Side-chain changes in a minibinder against L-rhamnose mutarotase

The target was L-rhamnose mutarotase from Chloroflexota: MFSIGTVMTLKPSGYAGYKKAHDEIWPELAKLISDAEISMSIYKHEDLLFIHAIAPSEDRWNSIGGEVTDKWYEYMTEFLVTGPDGKTIVTPLPEAFSFGMFSKQ

The starting design was a 94-residue minibinder: GPEEQAIIEEDLAITKELLELSQAQLARLKAAAAEGDSEDIQVQIRTVEQQVAYNMFRIEVLKDPPEEEIEELMKDIAEARPRELARIAELRAQ

Predicted starting complex, target first:
């Protein structure tokens, strides 16, 4: 089991576009995520977005990499704060606890 | 109007102070990392980088407010103010 916990920050007034983009998630992206058996939840607090995702392994998580995901990440820079390199700033978070289906035990 | 412009100018000044304080914090974290890096320091660096980036984008919005979104901007300024002031106080205490 491989898990990801990250936080990203929305640009000012970026949430509406971010939400719409995900409500209309590209079918090809959704298929890549589904085929990799990735489960993901994203929660908003103020301007912060918290992502929790799990995959059967890190290799399965990495398997969705490619042109579709690259284009999706580029699209997301319209709504999320970026660093000097123009890429979304993503902060990985230490896992405090996992249990049940999320457990690594 | 003049009242809205004054509110925007006030938030612009507050956001510029946040940016300055956040940039100083980022410099301190990077100096600490150079003396002894860790996963914890790197998480803190990325967190402050997000704050710096957010404030930079907010400054640009406040300098050229979108006409069709002024009502939403006024609401955002009012909602954000307590967090902005609390963060300034926190950063000044460091």
């Amino acid at each position: 089991m491989f898990s990801i916990g990250t936080v990203m920050t929305l640009k000012p007034s970026g949430y509406a576009g971010y939400k719409k983009a995900h409500d209309e998630i590209w079918p090809e992206l959704a298929k890549l995520i589904s085929d990799a058996e990735i489960s993901m939840s994203i929660y908003k607090h103020e301007d912060l977005l918290f992502i929790h995702a799990i995959a059967p392994s890190e290799d399965r998580w990495n398997s969705i990499g490619g042109e579709v995901t690259d284009k999706w990440y580029e699209y997301m820079t319209e709504f999320l704060v970026t660093g000097p390199d123009g890429k979304t700033i993503v902060t990985p978070l230490p896992e405090a606890f996992s249990f049940g289906m999320f457990s690594k035990q | 109007g003049p009242e809205e412009q004054a509110i925007i100018e006030e938030d612009l000044a507050i956001t510029k102070e946040l940016l300055e304080l956040s940039q100083a914090q980022l410099a301190r974290l990077k100096a600490a990392a150079a003396e002894g890096d860790s996963e914890d320091i790197q998480v803190q660096i990325r967190t402050v980088e997000q704050q710096v980036a957010y404030n930079m984008f907010r400054i640009e919005v406040l300098k050229d407010p979108p006409e069709e979104e002024i009502e939403e901007l006024m609401k955002d300024i009012a909602e954000a103010r307590p967090r902005e002031l609390a963060r300034i106080a926190e950063l000044r205490a460091q």

The site consisted of a target strand, V7 to T9, and loops contributing L10 to S13, E46, D47, V81, T82 and I89 to P94. The binder faced it with R46, Q50, A53, Y54, F57 and R58 on helix 2, and R83 on helix 3. Nothing was measured; all structures and binding effects were computational predictions. Each round changed the baseline, meaning the best design so far, and was compared with it.

Round 1 made R46Q, replacing an arginine that lay against target T91. Predicted binding was essentially unchanged. Glutamine kept that contact, while binder V43 reached target P94 and binder Q50 gained a hydrogen bond to the backbone of target T9. The positive charge appeared dispensable, but the baseline stayed as it was.

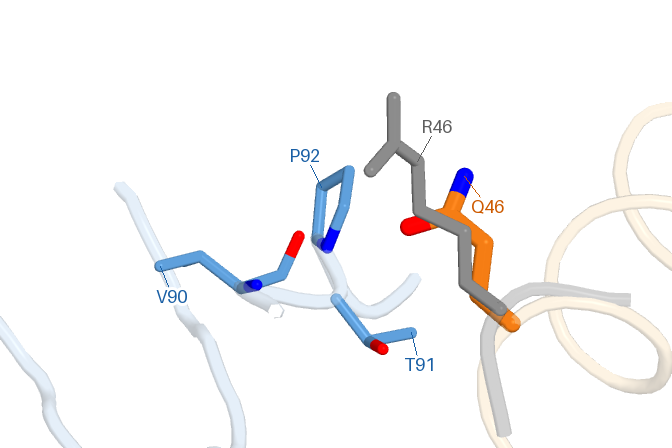
R46Q, with the old side chain in gray, the new one in orange, and target V90, T91 and P92 in blue. In every panel, a dashed line is a polar contact in that particular model; the text follows the consensus of the predictions, so the two can differ.

Round 2 made F57M, at a ring that rested on target K11, P12 and V81. Predicted affinity dropped far below the baseline. The variant could not be placed reliably on the target, so its contacts were unknown. A flexible methionine may have been a poor substitute for a broad, rigid ring.

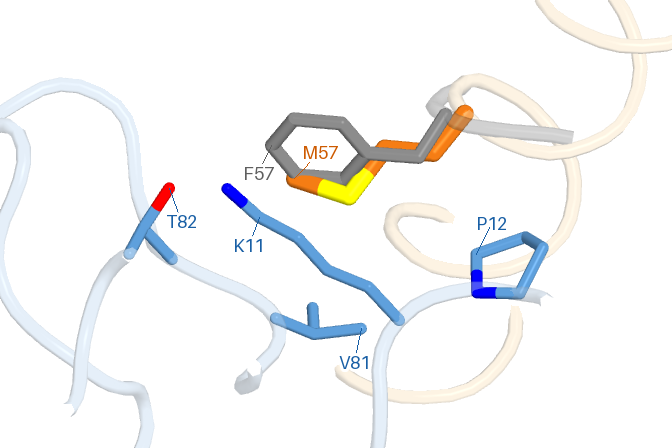
F57M beside target K11, P12, V81 and T82.

Round 3 made Y54L. The tyrosine touched target T9, P12, D47 and V81, and hydrogen-bonded to D47. With leucine in the binder, predicted affinity fell. Leucine retained the other partners but lost target D47, probably because it was shorter and had no hydroxyl to offer the carboxylate.

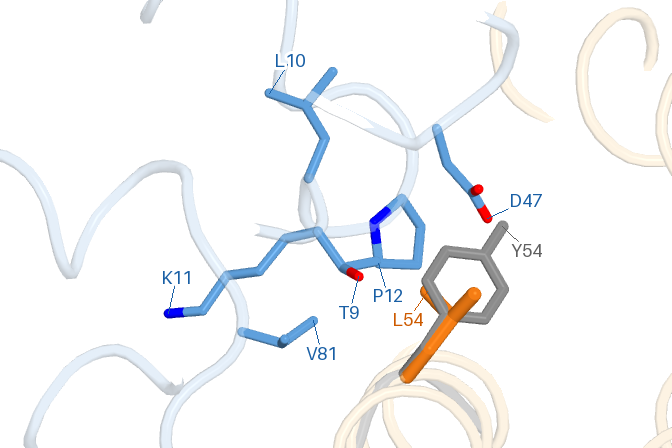
Y54L among target T9, P12, D47 and V81.

Round 4 combined Q50E+Y54M. The glutamine hydrogen-bonded to target T9 and T91 and to the backbone of target V7 and I89, while the tyrosine spanned target T9, P12, D47 and V81. With both applied, binding was expected to weaken greatly. No dependable bound structure emerged. Glutamate lacks the amide's hydrogen-bond donor and methionine lacks the hydroxyl, so either change could have been responsible.

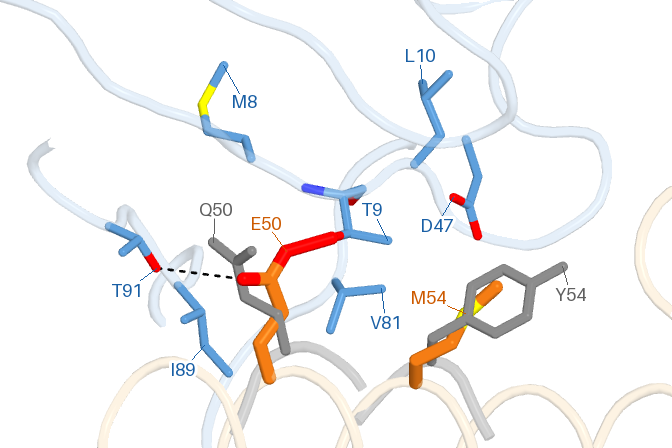
Q50E+Y54M near target T9, D47, V81, I89 and T91.

Round 5 tried R46H at the arginine lying on target T91. The predicted change in binding was negligible. Histidine touched target P92 as well as T91, but the extra contact apparently added little, and the change was not kept.

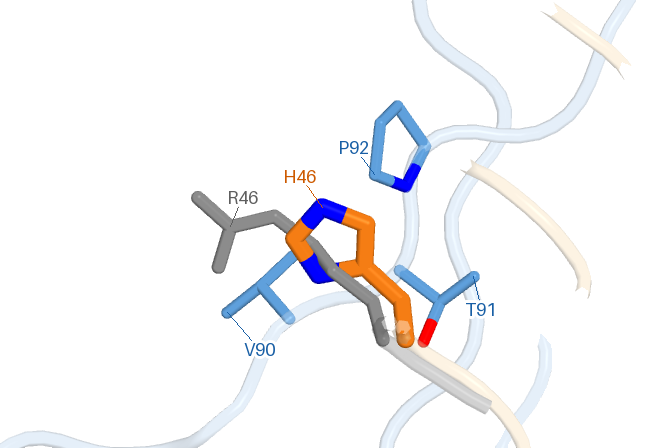
R46H beside target V90, T91 and P92.

Round 6 made F57Y, adding a hydroxyl to the ring over target K11, P12 and V81. Modelled affinity decreased relative to the baseline. The binder's placement was uncertain, but together with the methionine result, this suggested a preference for a wholly nonpolar ring.

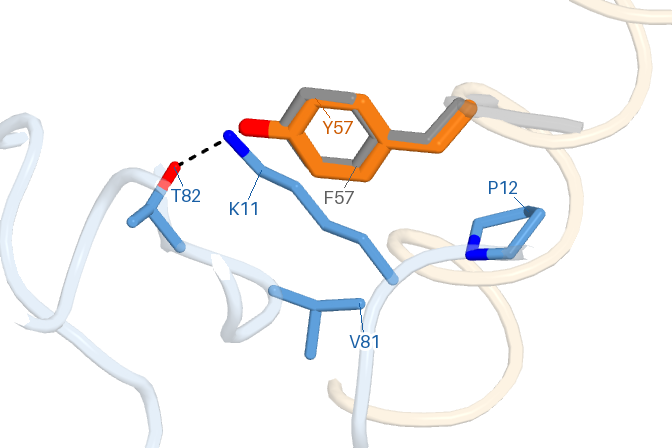
F57Y with target K11, P12, V81 and T82.

Round 7 made R58N, shortening a side chain that leaned on target P12. With asparagine in place, predicted affinity held. That contact survived, binder Q50 settled against target T9, and binder D76 hydrogen-bonded to target S13. A smaller polar residue seemed adequate here, though the baseline kept its arginine.

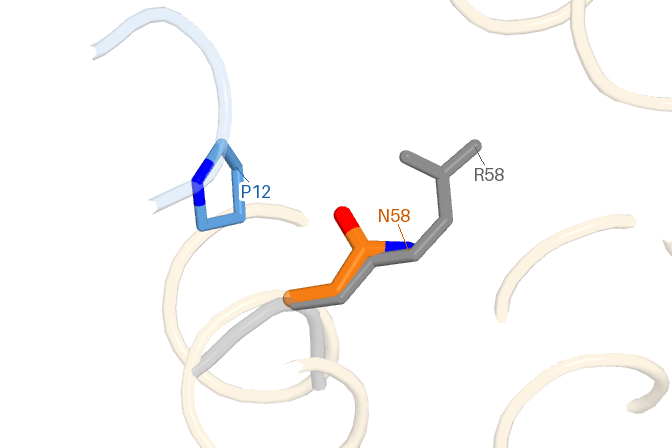
R58N next to target P12.

Round 8 made R83Y on helix 3, where the arginine formed a salt bridge with target E46. The association was predicted to weaken sharply. The model gave no trustworthy arrangement of the complex. Losing the charge pair was a plausible cost, perhaps compounded by a bulky ring.

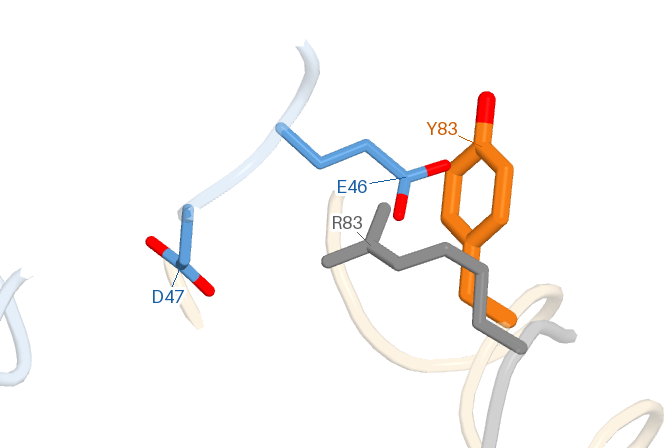
R83Y near target E46 and D47.

Round 9 combined R46K+A53L, at residues touching target T91 and V81 respectively. The computed effect was a large decrease in binding, and the new contacts could not be established. Since binder position 46 had tolerated other residues, crowding by leucine against target V81 was the likelier cause, although neither change was tested alone.

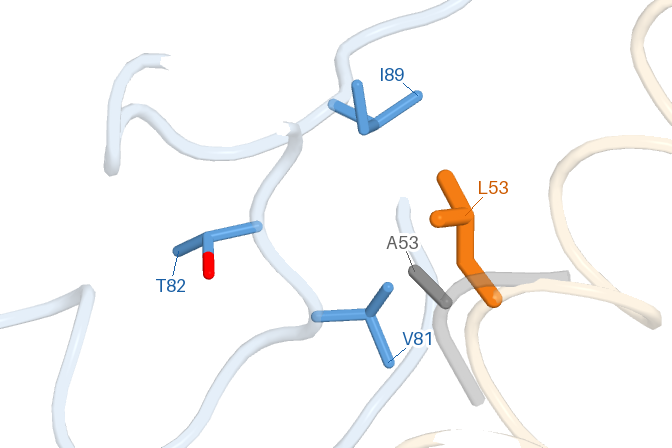
A53L facing target V81, T82 and I89.

Round 10 made E49H, at a helix 2 glutamate that only grazed target I89. The variant's predicted affinity was below the baseline's. Its bound position was unclear, and so faint an original contact did not explain the loss.

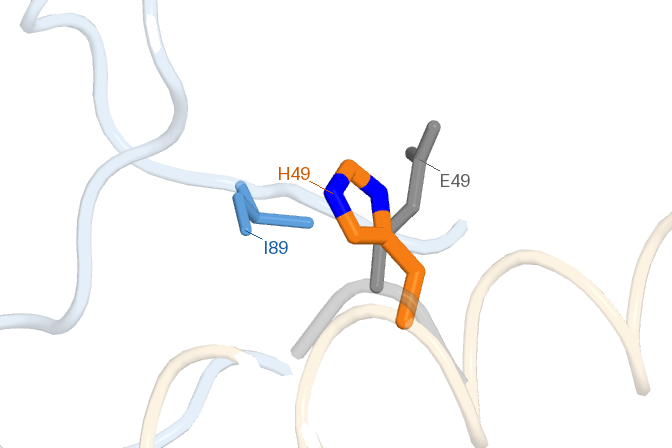
E49H next to target I89.

Round 11 combined V43I+V61Y, toward opposite ends of helix 2. Binder V43 just brushed target T91 and P92, and binder V61 scarcely reached target P12. When both went into the binder, predicted affinity rose. Isoleucine met target P94, and tyrosine covered target P12 and S13. Binder E69 gained a hydrogen bond to target S13, while binder Q50 lost one to target T9. The larger side chains probably filled space at the edges of the site, though their shares could not be separated. The pair entered the baseline.

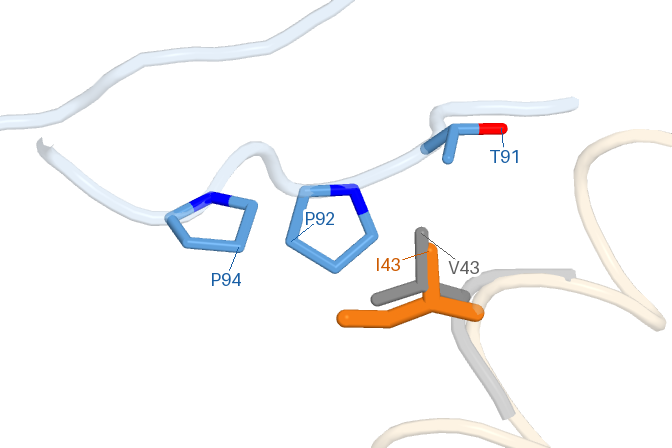
V43I near target T91, P92 and P94.

Round 12 made T47L, at a helix 2 threonine in marginal contact with target T91. Binding was expected to strengthen. Leucine sat against target T91, presumably helped by its longer nonpolar reach. Binder Q50 regained its hydrogen bond to target T9 and exchanged its backbone partners, target V7 and I89, for T91. This change was also carried forward.

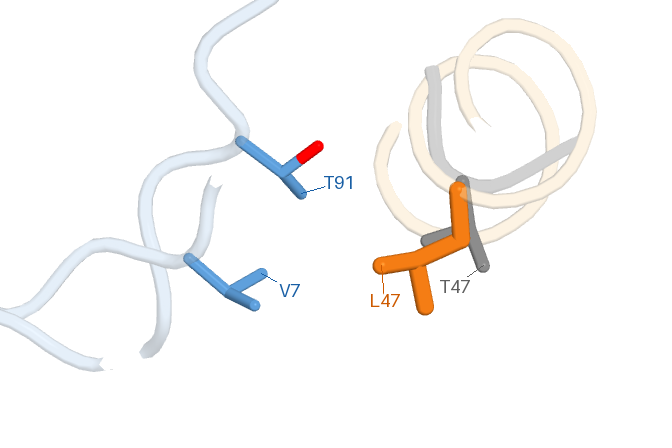
T47L with target V7 and T91.

Round 13 made M56A, at a helix 2 residue with no lasting target contact. Computed binding showed no real change. Alanine made no steady contact either, suggesting that the position contributed little to the interface. Methionine stayed in the baseline.

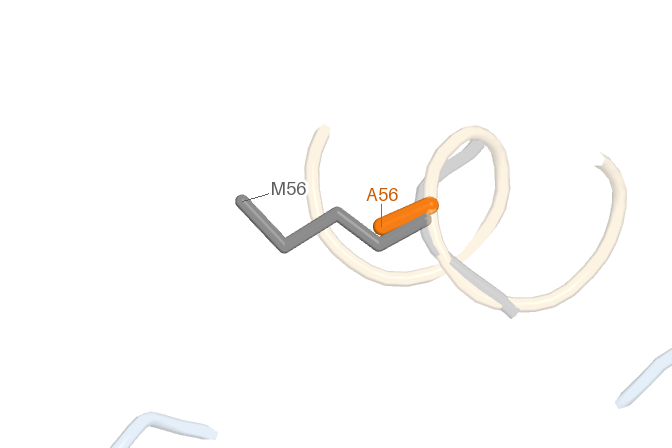
M56A, with no target residue close enough to be drawn.

Round 14 combined R46N+F57Q. In this baseline the arginine touched target T91 and hydrogen-bonded to the backbone of target V90, and the phenylalanine covered target K11, P12 and V81. Predicted affinity decreased steeply. Asparagine kept only target T91, and glutamine lost target P12 while gaining a hydrogen bond to target T82. Binder A53 left target V81, and hydrogen bonds shifted around binder Q50 and target S13. Loss of the ring fitted the earlier results at binder position 57, but the asparagine could also have contributed.

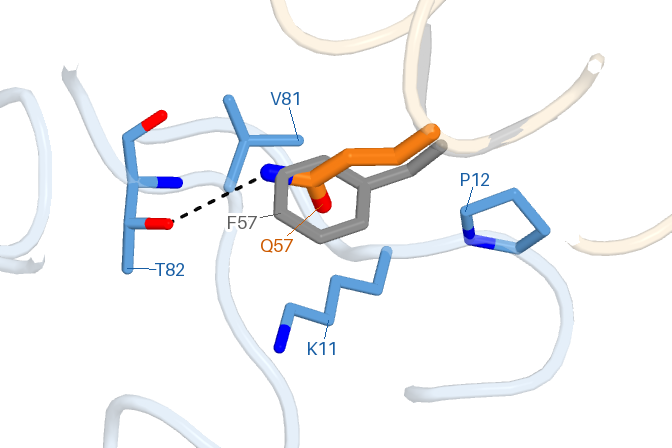
F57Q among target K11, P12, V81 and T82.

Round 15 made R83N at the arginine paired with target E46. With asparagine in the binder, modelled affinity fell. A hydrogen bond to target E46 replaced the salt bridge, and the neutral amide probably could not match the attraction between opposite charges.

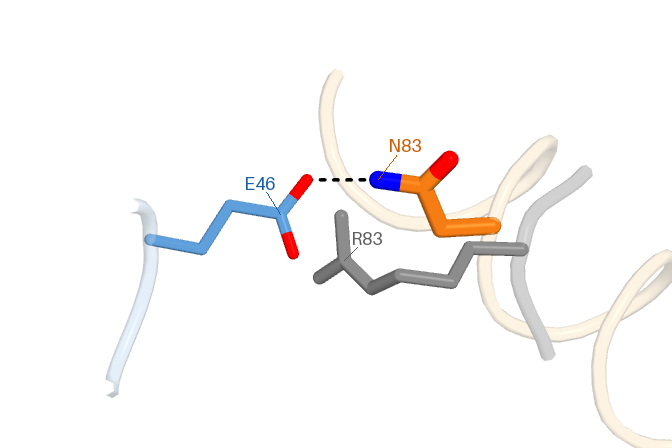
R83N facing target E46.

Round 16 combined I43F+R58E, at residues resting on target P94 and P12 respectively. Binding was predicted to weaken severely. Phenylalanine spread across target T91, L93 and P94, glutamate still touched target P12, and binder Y61 hydrogen-bonded to target S13. However, binder A53 lost target V81, and binder Q50 lost the backbone of target T91. The bigger ring may have displaced the helix, or the charge reversal may have been unfavorable.

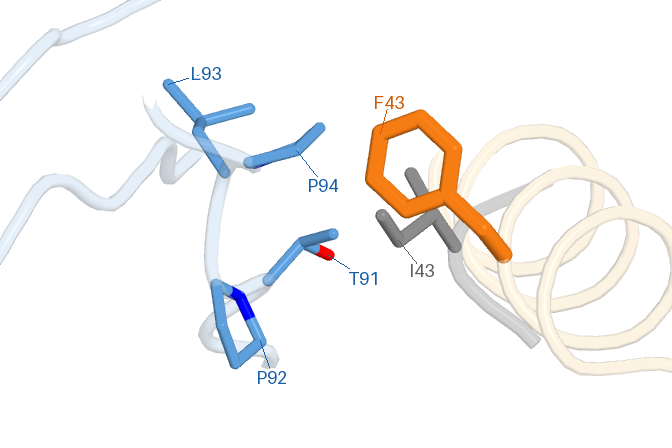
I43F beside target T91, P92, L93 and P94.

Round 17 made R58F at the arginine against target P12. The predicted result was a decrease in binding. Phenylalanine kept that contact, while binder Y61 traded its packing against target S13 for a hydrogen bond. These contacts did not clearly explain the decline.

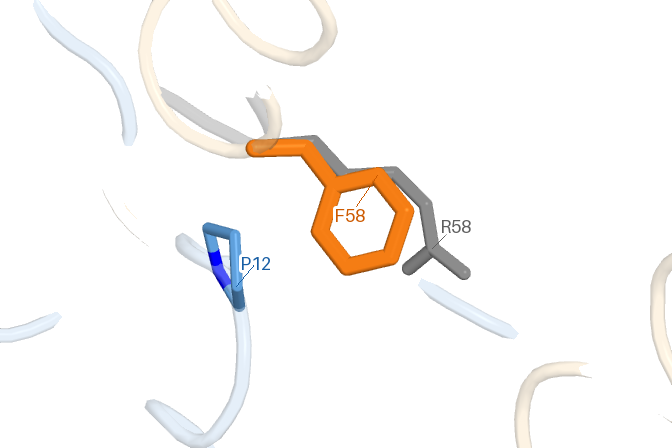
R58F next to target P12.

Round 18 made R83V, again at the salt bridge to target E46. Computed affinity decreased relative to the baseline. The short, nonpolar valine made no persistent target contact. Tyrosine, asparagine and valine all lacked the positive charge, which pointed to the salt bridge as the common loss.

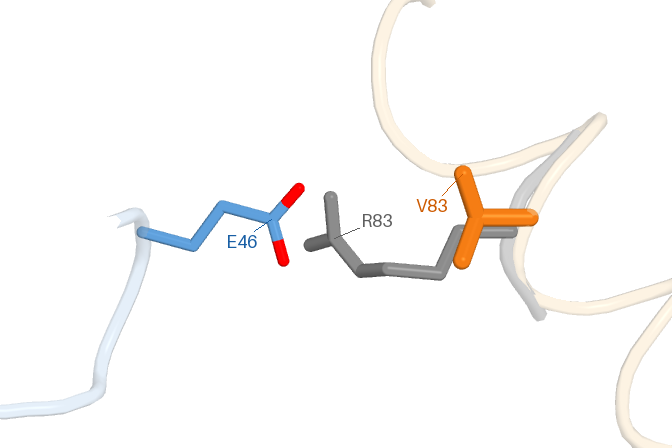
R83V near target E46.

Round 19 made R46S, replacing the arginine that touched target T91 and bonded to the backbone of target V90. With serine in the binder, predicted affinity rose greatly. Serine both touched and hydrogen-bonded to target T91. Binder Q50 now lay against target T9 and bonded to the backbone of target V7 and T9 instead of T91. Since glutamine and histidine had been neutral, albeit in an earlier baseline, removing the charge seemed insufficient as an explanation. A small hydroxyl-bearing residue may have let the helix sit more snugly. The change was kept.

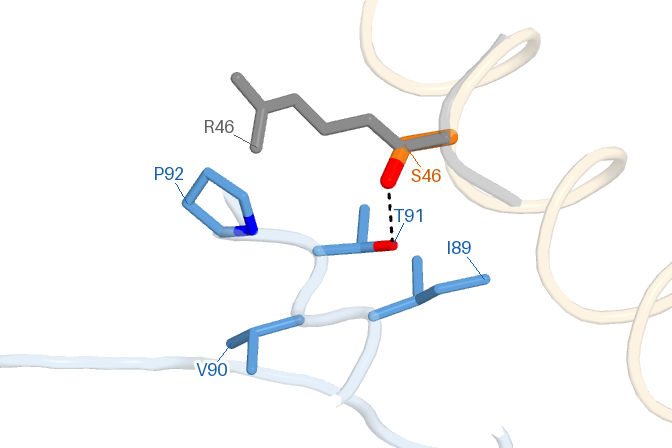
R46S with target I89, V90, T91 and P92.

The best design overall carried V43I+R46S+T47L+V61Y. Its interface was modelled with confidence, and it was predicted to bind far better than the start.

Its sequence was: GPEEQAIIEEDLAITKELLELSQAQLARLKAAAAEGDSEDIQIQISLVEQQVAYNMFRIEYLKDPPEEEIEELMKDIAEARPRELARIAELRAQ

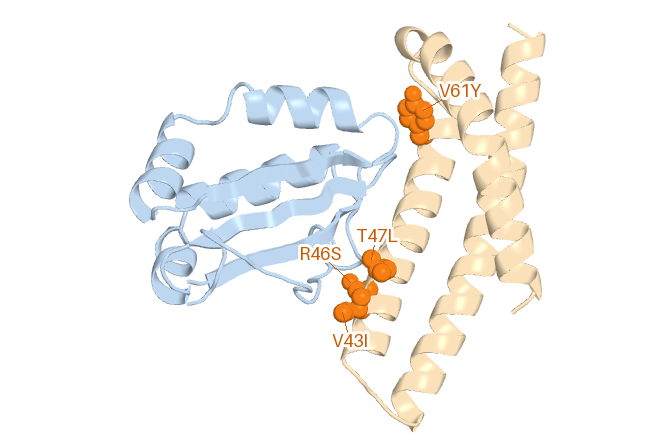
The final complex, with the target in pale blue, the binder in pale orange, and side chains differing from the start as orange spheres.

Taken together, the predictions favored a helix with an aromatic center: binder Y54 offering its hydroxyl to target D47, and binder F57 laying a nonpolar ring over target K11, P12 and V81. Binder Q50 supplied an amide to the target strand, and binder A53 fitted against target V81, although both were changed only in pairs. On helix 3, the predictions preferred a positively charged arginine at binder position 83, opposite target E46.

Around target T91, they favored a small serine at binder position 46 and a nonpolar leucine at 47. Binder I43 and Y61, as a pair, extended the interface to target P94 and S13. Binder position 58 accepted arginine or asparagine, and 56 tolerated alanine. The predictions argued against replacing either central ring, removing the charge at binder position 83, or placing histidine at 49 or phenylalanine at 58. Less certainly, because the evidence came from paired changes, they disfavored acidic residues at binder positions 50 and 58, added bulk at 53, and an aromatic ring at 43.